Designing a minibinder for an Hsp90 ATPase activator homologue

The surface our binder covers combines a helical stretch, aromatic side chains on nearby strands, and an acidic loop. It belongs to an Activator of Hsp90 ATPase homologue 1/2-like C-terminal domain-containing protein. Nobody has measured binding here; all structures and outcomes are computed predictions.

Target sequence: MKNVTKMKILKPANEVFEAFIDPSKIGNFWFSSSSERWEQGKTVTLRYDEYDAQLDIEVMEVETNKKIVFQWGDGHIVTITLKELDTSSTIIEVTEEGFNENDDDFINQLIGNKEGWVYVLTCLKGYLEYGVNLRAALVK

Starting binder, 70 residues: NPSIAFFGFLLLLFYVFLRAGEKKGARKVLEHLREEYEELMRDPSISERDKKILRDIFEDVERSFREKFQ

Predicted structure:
Amino acid sequence: MKNVTKMKILKPANEVFEAFIDPSKIGNFWFSSSSERWEQGKTVTLRYDEYDAQLDIEVMEVETNKKIVFQWGDGHIVTITLKELDTSSTIIEVTEEGFNENDDDFINQLIGNKEGWVYVLTCLKGYLEYGVNLRAALVK
Amino acid sequence: NPSIAFFGFLLLLFYVFLRAGEKKGARKVLEHLREEYEELMRDPSISERDKKILRDIFEDVERSFREKFQ
């Protein structure tokens, strides 16, 4: 079972792509930091300072400015695809798969996943289009 | 409603840490989820239908944490 979230970002695909994989950028909209640039075949550590927590992801595939595939530690696979509509806008599509319909909280996992990716992409849109850090609202 | 959107974000993060077995992260996010849940329950602008949905979700979150780490 998979969950799909889409958003139009008024920036070229290279800026959307770099926002995820560049350790200097991801902390403006999502995890507070990543241990290194996301590259195919690498394990990258993502840290959330506000919760004093971190986890590893496996970067499975990177196609520059077009596609990122990574796996959460639990085996869920996230596919990010970027379709540039023109030189100033991109559709980002996030697909997460691996949800088990036999889990007691399966439906709530899907709801949280969809809502959470919408929130992350909204923060991304704010960062890239307006230079604002909506992520900062997470803390007090 | 931005408070509901933020609750949704915390749900994503909770389940990510929960599934990864990162107990500390899951617990801290759960504590934050509880705070947001309680604020939403006190918010008169949120319908009783939506409050019932949020309550069901939060109860599942608490159960999932207990089942994973106890």
């Amino acid at each position: 079972m998979k969950n799909v979230t889409k958003m139009k970002i008024l920036k070229p695909a290279n800026e959307v792509f770099e926002a995820f994989i560049d350790p200097s950028k991801i902390g403006n909209f999502w995890f507070s930091s990543s241990s290194e640039r996301w590259e195919q075949g690498k394990t990258v550590t993502l840290r959330y300072d506000e919760y004093d927590a971190q986890l590893d992801i496996e970067v499975m595939e990177v196609e520059t400015n077009k596609k990122i595939v990574f796996q959460w530690g639990d085996g869920h696979i996230v596919t990010i695809t970027l379709k540039e509509l023109d030189t100033s806008s991109t559709i980002i599509e996030v697909t997460e798969e691996g949800f088990n319909e036999n889990d007691d909280d399966f439906i709530n996992q899907l709801i949280g996943n969809k809502e959470g990716w919408v929130y992350v992409l909204t923060c991304l849109k704010g960062y890239l289009e307006y230079g604002v850090n909506l992520r900062a609202a997470l803390v007090k | 409603n931005p408070s509901i959107a933020f609750f949704g974000f915390l749900l994503l993060l909770f389940y990510v840490f929960l599934r990864a077995g990162e107990k500390k992260g899951a617990r801290k996010v759960l504590e934050h989820l509880r705070e947001e849940y309680e604020e939403l329950m006190r918010d008169p602008s949120i319908s009783e239908r939506d409050k019932k949905i949020l309550r069901d979700i939060f109860e599942d979150v608490e159960r999932s944490f207990r089942e994973k780490f106890q």

The binder's first helix lies against the target's helical stretch and strands, its second meets target Tyr51 and Asp52, and its third faces target Asp104, Asp105 and Asn108. Each round edits the working design, the best binder so far, and is judged against it.

Problem 1. Does the Gly8Gln variant lose predicted affinity?

Solution. Yes, a great deal. Gly8, in the first helix, only grazes target Gly112, Glu115 and Gly116. With glutamine, no reliable complex emerges, perhaps because there is little room for a side chain.

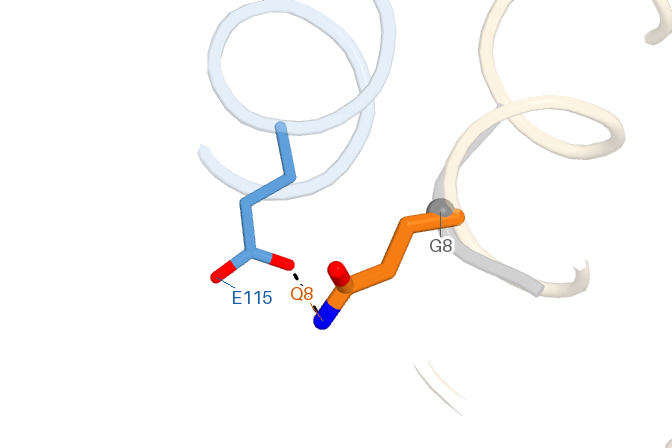
Gly8Gln beside target Glu115, with the old side chain gray, the new one orange and target residues blue. In every panel, a dashed line is a polar contact in that particular model; the description keeps to bonds found in a majority of the models.

Problem 2. True or false: Leu12Met would boost predicted affinity.

Solution. True, it goes up. Leu12, in the first helix, rests against target Asn113, Gly116 and Trp117. Methionine keeps these and adds Gly112, so its longer, flexible chain may fit better. Binder Tyr15 also reaches target Asn108, although binder Lys28 loses its salt bridge to target Asp52. Met12 joins the working design.

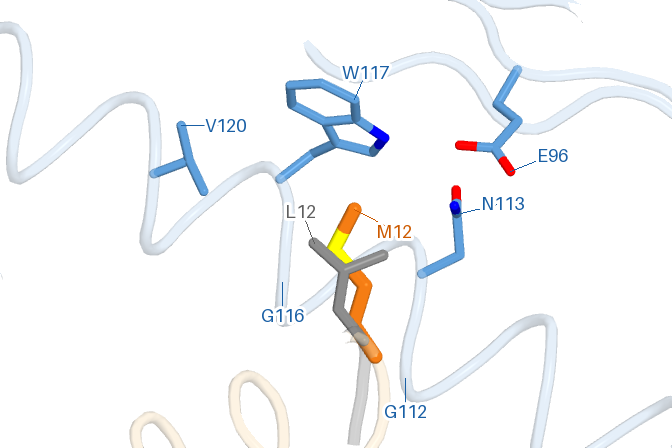
Leu12Met with target Gly112, Asn113, Gly116 and Trp117.

Problem 3. Tell me plainly whether Gly8Arg helps or harms modelled binding.

Solution. It harms. Unlike glycine, arginine leans on target Ile111 and forms a salt bridge with Glu115. That attraction may repay only part of the cost of crowding, which would fit glutamine's larger setback.

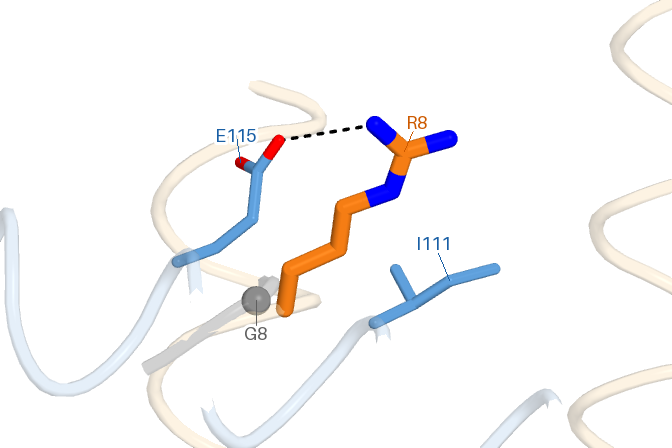
Gly8Arg with target Ile111 and Glu115.

Problem 4. Does Glu22Phe with Ser64Asn help or hurt?

Solution. The pair hurts predicted binding badly. Glu22, in a binder loop, skims target Ala53 and Gln54, while Ser64, in the third helix, hydrogen-bonds to target Asp105. The variant cannot be placed with confidence, and either edit could be responsible.

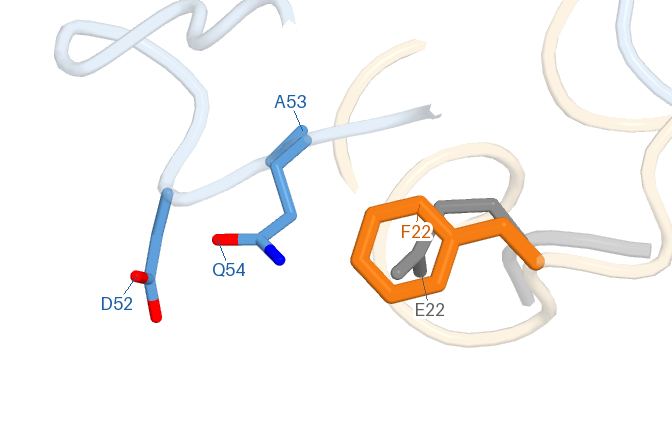
Glu22Phe near target Asp52, Ala53 and Gln54.

Problem 5. Does Arg19Val leave predicted affinity intact?

Solution. No, it drops steeply. From the first helix, Arg19 forms salt bridges with target Asp74 and Glu96 and a hydrogen bond with His76. Short, uncharged valine can supply none of these, which probably explains why the binder finds no dependable position.

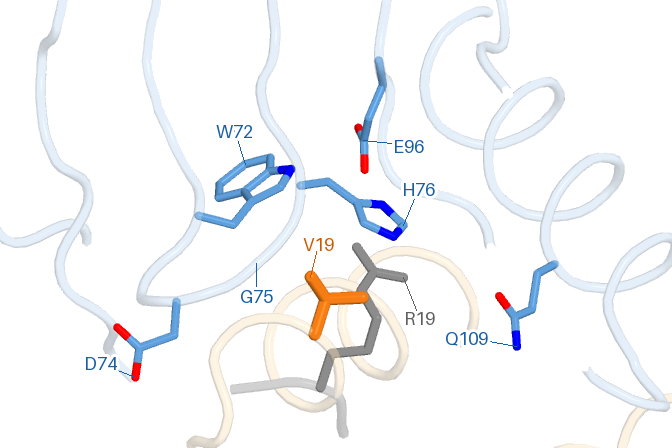
Arg19Val with target Asp74, His76 and Glu96.

Problem 6. Rate Leu11Arg with Leu13Val as a modification to binding.

Solution. Very harmful, by prediction. In the first helix, Leu11 covers target Gly112 and Leu13 nestles against target Tyr48 and Tyr51. No convincing complex forms. Adding charge at one hydrophobic contact or shortening the other could each be costly.

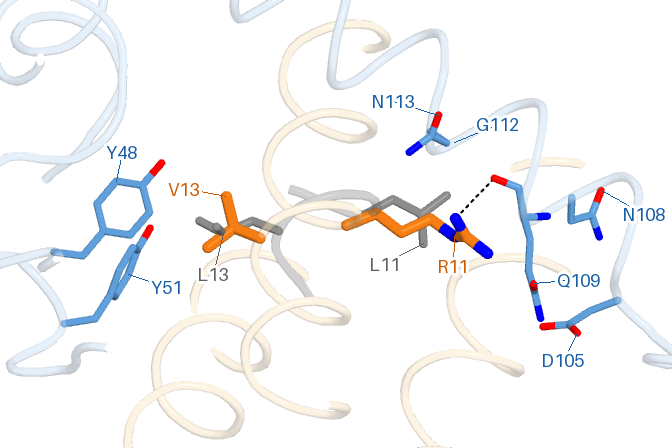
Leu11Arg and Leu13Val with target Tyr48, Tyr51 and Gly112.

Problem 7. Does the variant with Gly8Arg and Glu36Ala lose predicted affinity?

Solution. Yes, heavily, and its placement becomes uncertain. Gly8Arg alone cost less, so Glu36Ala seems to add to the damage. Yet Glu36, in the second helix, has no lasting hold on the target, so contacts do not explain the difference.

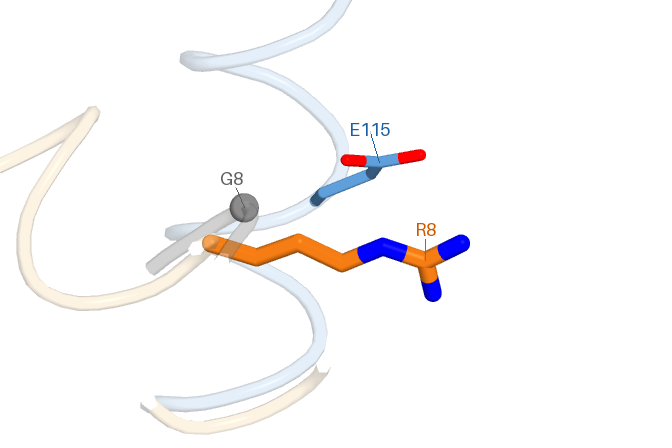
Gly8Arg beside target Glu115.

Problem 8. True or false: Met12Ala would boost predicted affinity.

Solution. False; it falls sharply. Alanine still touches target Gly112 but gives up Asn113, Gly116 and Trp117, and binder His32 loses its hydrogen bond to target Tyr51. Leucine and methionine apparently fill a space that a methyl group cannot.

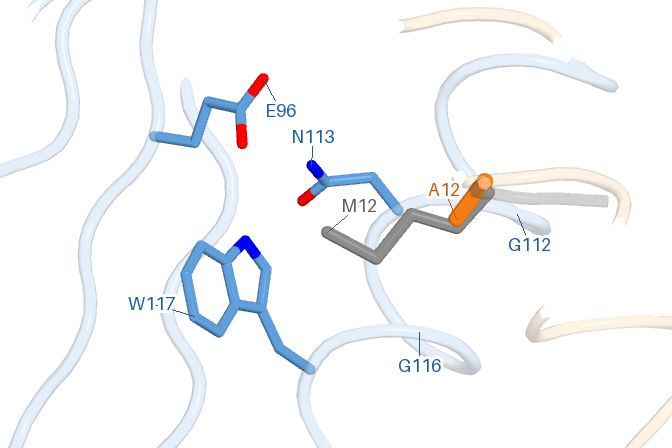
Met12Ala with target Gly112, Asn113, Gly116 and Trp117.

Problem 9. Do Tyr15Gln and Glu22Tyr together help or harm?

Solution. They greatly harm modelled binding, leaving no trustworthy arrangement. Tyr15, in the first helix, hydrogen-bonds to target Asp105 and lies against Asn108 and Gln109. Glutamine lacks that broad ring, but we cannot separate its effect from the loop edit's.

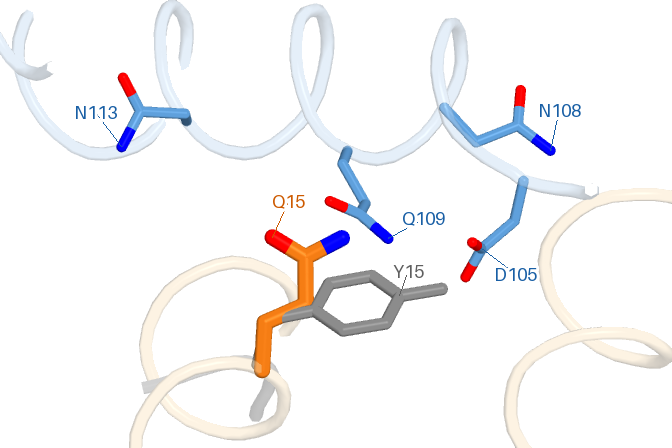
Tyr15Gln with target Asp105, Asn108 and Gln109.

Problem 10. Does Lys28Ile with Ile57Leu help or hurt?

Solution. Predicted binding suffers severely. In the second helix, Ile28 keeps lysine's contact with target Tyr51 and adds Asp52; in the third, Leu57 meets target Asn108 as isoleucine did. However, binder Val29 and His32 lose their contacts with target Tyr51, and binder Lys24 no longer rests on target Asp52. The second helix may have shifted, though neither edit can be singled out.

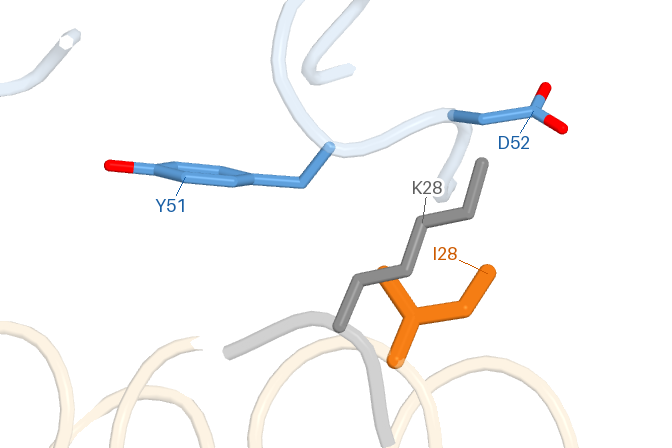
Lys28Ile with target Tyr51 and Asp52.

Problem 11. Do Gly25Ala and Arg63Tyr leave predicted affinity intact?

Solution. No, it plunges, and no credible complex remains. Gly25, in the second helix, brushes target Ala53; Arg63, in the third, brushes target Asp104. Crowding at the former or lost charge attraction at the latter is plausible.

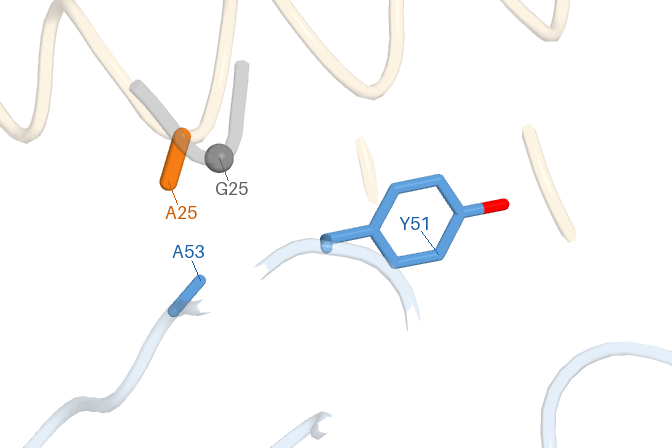
Gly25Ala near target Tyr51 and Ala53.

Problem 12. Rate Tyr15Asn with Glu22Ser.

Solution. Strongly harmful to predicted binding. Asparagine keeps none of tyrosine's contacts with target Asp105, Asn108 and Gln109, presumably being too short, and serine just grazes target Gln54. The lost ring is a suspect, but the edits came together.

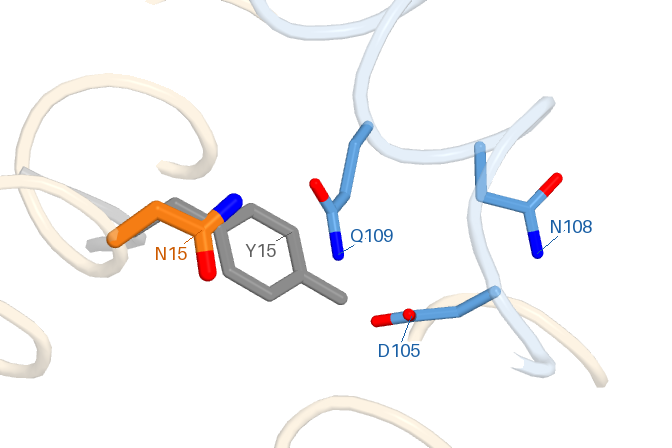
Tyr15Asn with target Asp105, Asn108 and Gln109.

Problem 13. Does the variant with Met12Arg and Tyr15Arg lose predicted affinity?

Solution. Yes, drastically, with no settled binding position. The pair puts charge where methionine fitted against target Trp117 and removes the ring beside target Gln109. Either change might outweigh any attraction to nearby acids.

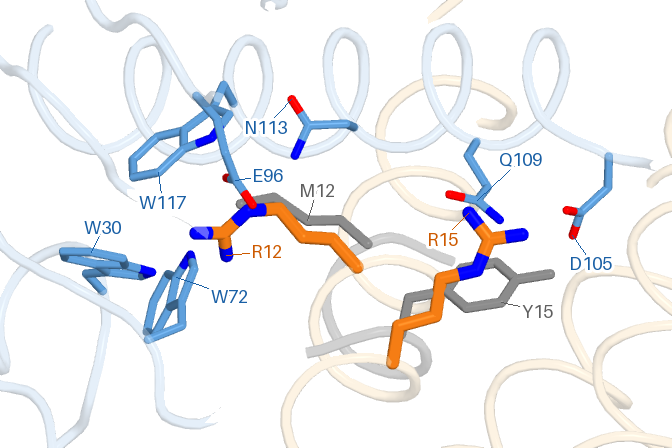
Met12Arg and Tyr15Arg with target Asp105, Gln109, Asn113 and Trp117.

Problem 14. True or false: Glu22Ser alone would boost predicted affinity.

Solution. False; it goes far down, and the complex becomes uncertain. Glutamate's faint contact with target Ala53 and Gln54 does not explain this; perhaps it stabilizes the binder's own loop. Since rounds 4, 9 and 12 also replaced Glu22, their losses cannot safely be blamed on the accompanying edits.

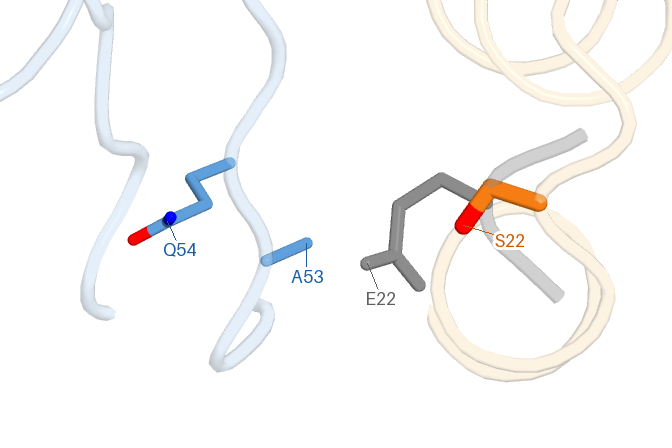
Glu22Ser near target Ala53 and Gln54.

Problem 15. Tell me plainly whether Phe9Leu helps or harms modelled binding.

Solution. It harms. Phe9, in the first helix, sits among target Tyr48, Gly116, Tyr119 and Val120. Leucine keeps Tyr119 and picks up Leu138 but loses the rest, suggesting that this hydrophobic patch needs the ring's breadth.

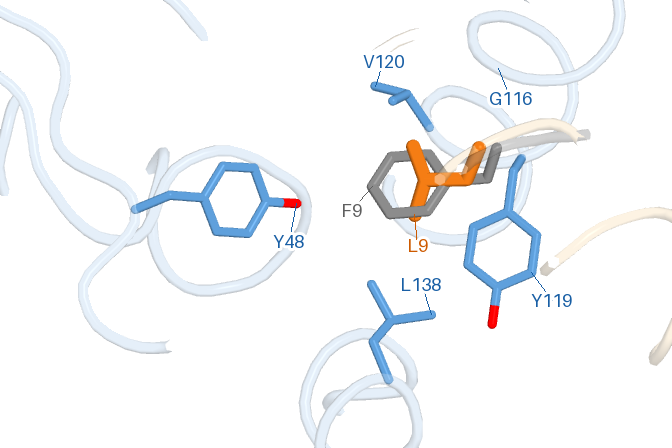
Phe9Leu with target Tyr48, Gly116, Tyr119, Val120 and Leu138.

Problem 16. Does Ile57Pro with Ser64Lys help or hurt?

Solution. The pair helps predicted binding. Proline retains isoleucine's contact with target Asn108. Lysine trades serine's hydrogen bond for salt bridges with target Asp104 and Asp105, a natural match for this acidic loop, though neither edit was tried alone. Elsewhere, binder Phe9 and Leu13 reach target Leu138 and Phe31 respectively, while binder Met12 loses target Gly112 and binder Arg19 loses its bridge to target Glu96. Both edits join the working design.

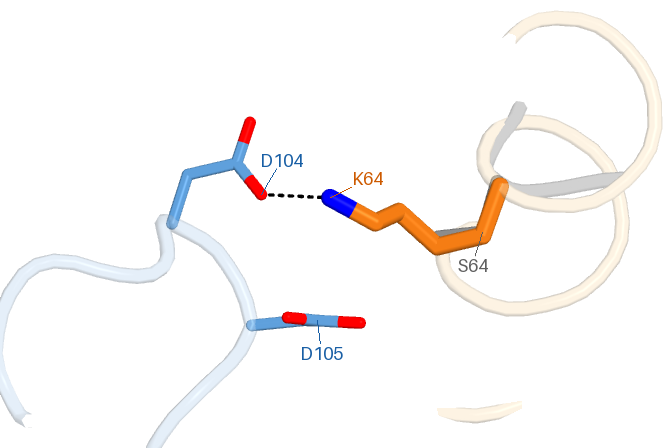
Ser64Lys with target Asp104 and Asp105.

Problem 17. Do Asp60Ala and Lys64Arg leave predicted affinity intact?

Solution. Yes, it stays about level. In the third helix, alanine gives up Asp60's hydrogen bond to target Asn108. Arginine bridges to target Asp103 and Asp105 instead of Asp104 and Asp105, and binder Glu67 no longer sits near the like charge of target Asp104. Gains and losses may cancel, and the working design stands.

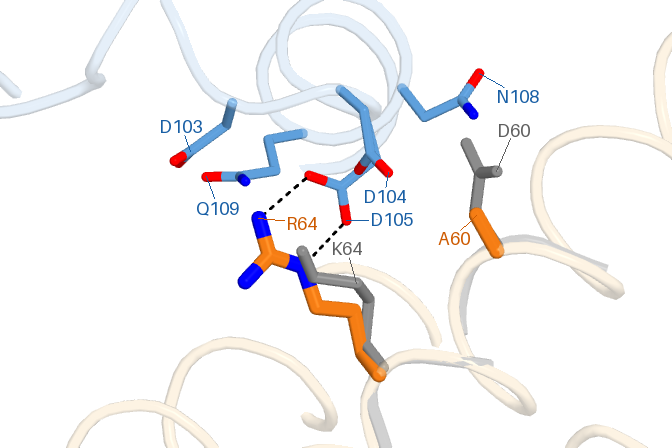
Asp60Ala and Lys64Arg with target Asp103, Asp104, Asp105 and Asn108.

The best design overall carries Leu12Met, Ile57Pro and Ser64Lys. Its interface is confidently modelled, and it is predicted to bind far better than the starting binder.

Final sequence: NPSIAFFGFLLMLFYVFLRAGEKKGARKVLEHLREEYEELMRDPSISERDKKILRDPFEDVERKFREKFQ

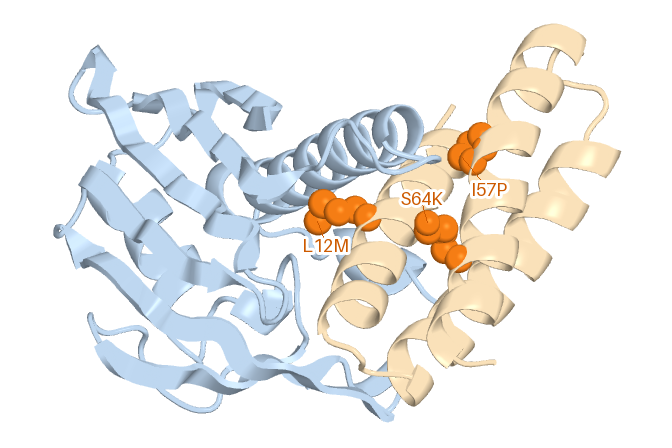
The final complex, with the target pale blue, the binder pale orange and side chains that differ from the start as orange spheres.

What, then, does this target want? The predictions favor a largely hydrophobic first helix, with an aromatic ring at binder position 9 against target Tyr48 and Tyr119, and a long nonpolar chain at 12, preferably methionine, against target Trp117. They also favor keeping Arg19 beside target His76. Binder Leu11, Leu13 and Tyr15 contribute to the interface, as do Lys24, Lys28, Val29 and His32 around target Tyr51 and Asp52, but none was tested alone. Facing the acidic loop, the favored designs have lysine or arginine at binder position 64, together with proline at 57.

The predictions argue against bulky side chains at binder position 8, shrinking 9, 12 or 19, and replacing Glu22. A residue that hardly meets the target is not necessarily free to change, and a new salt bridge does not guarantee a better design.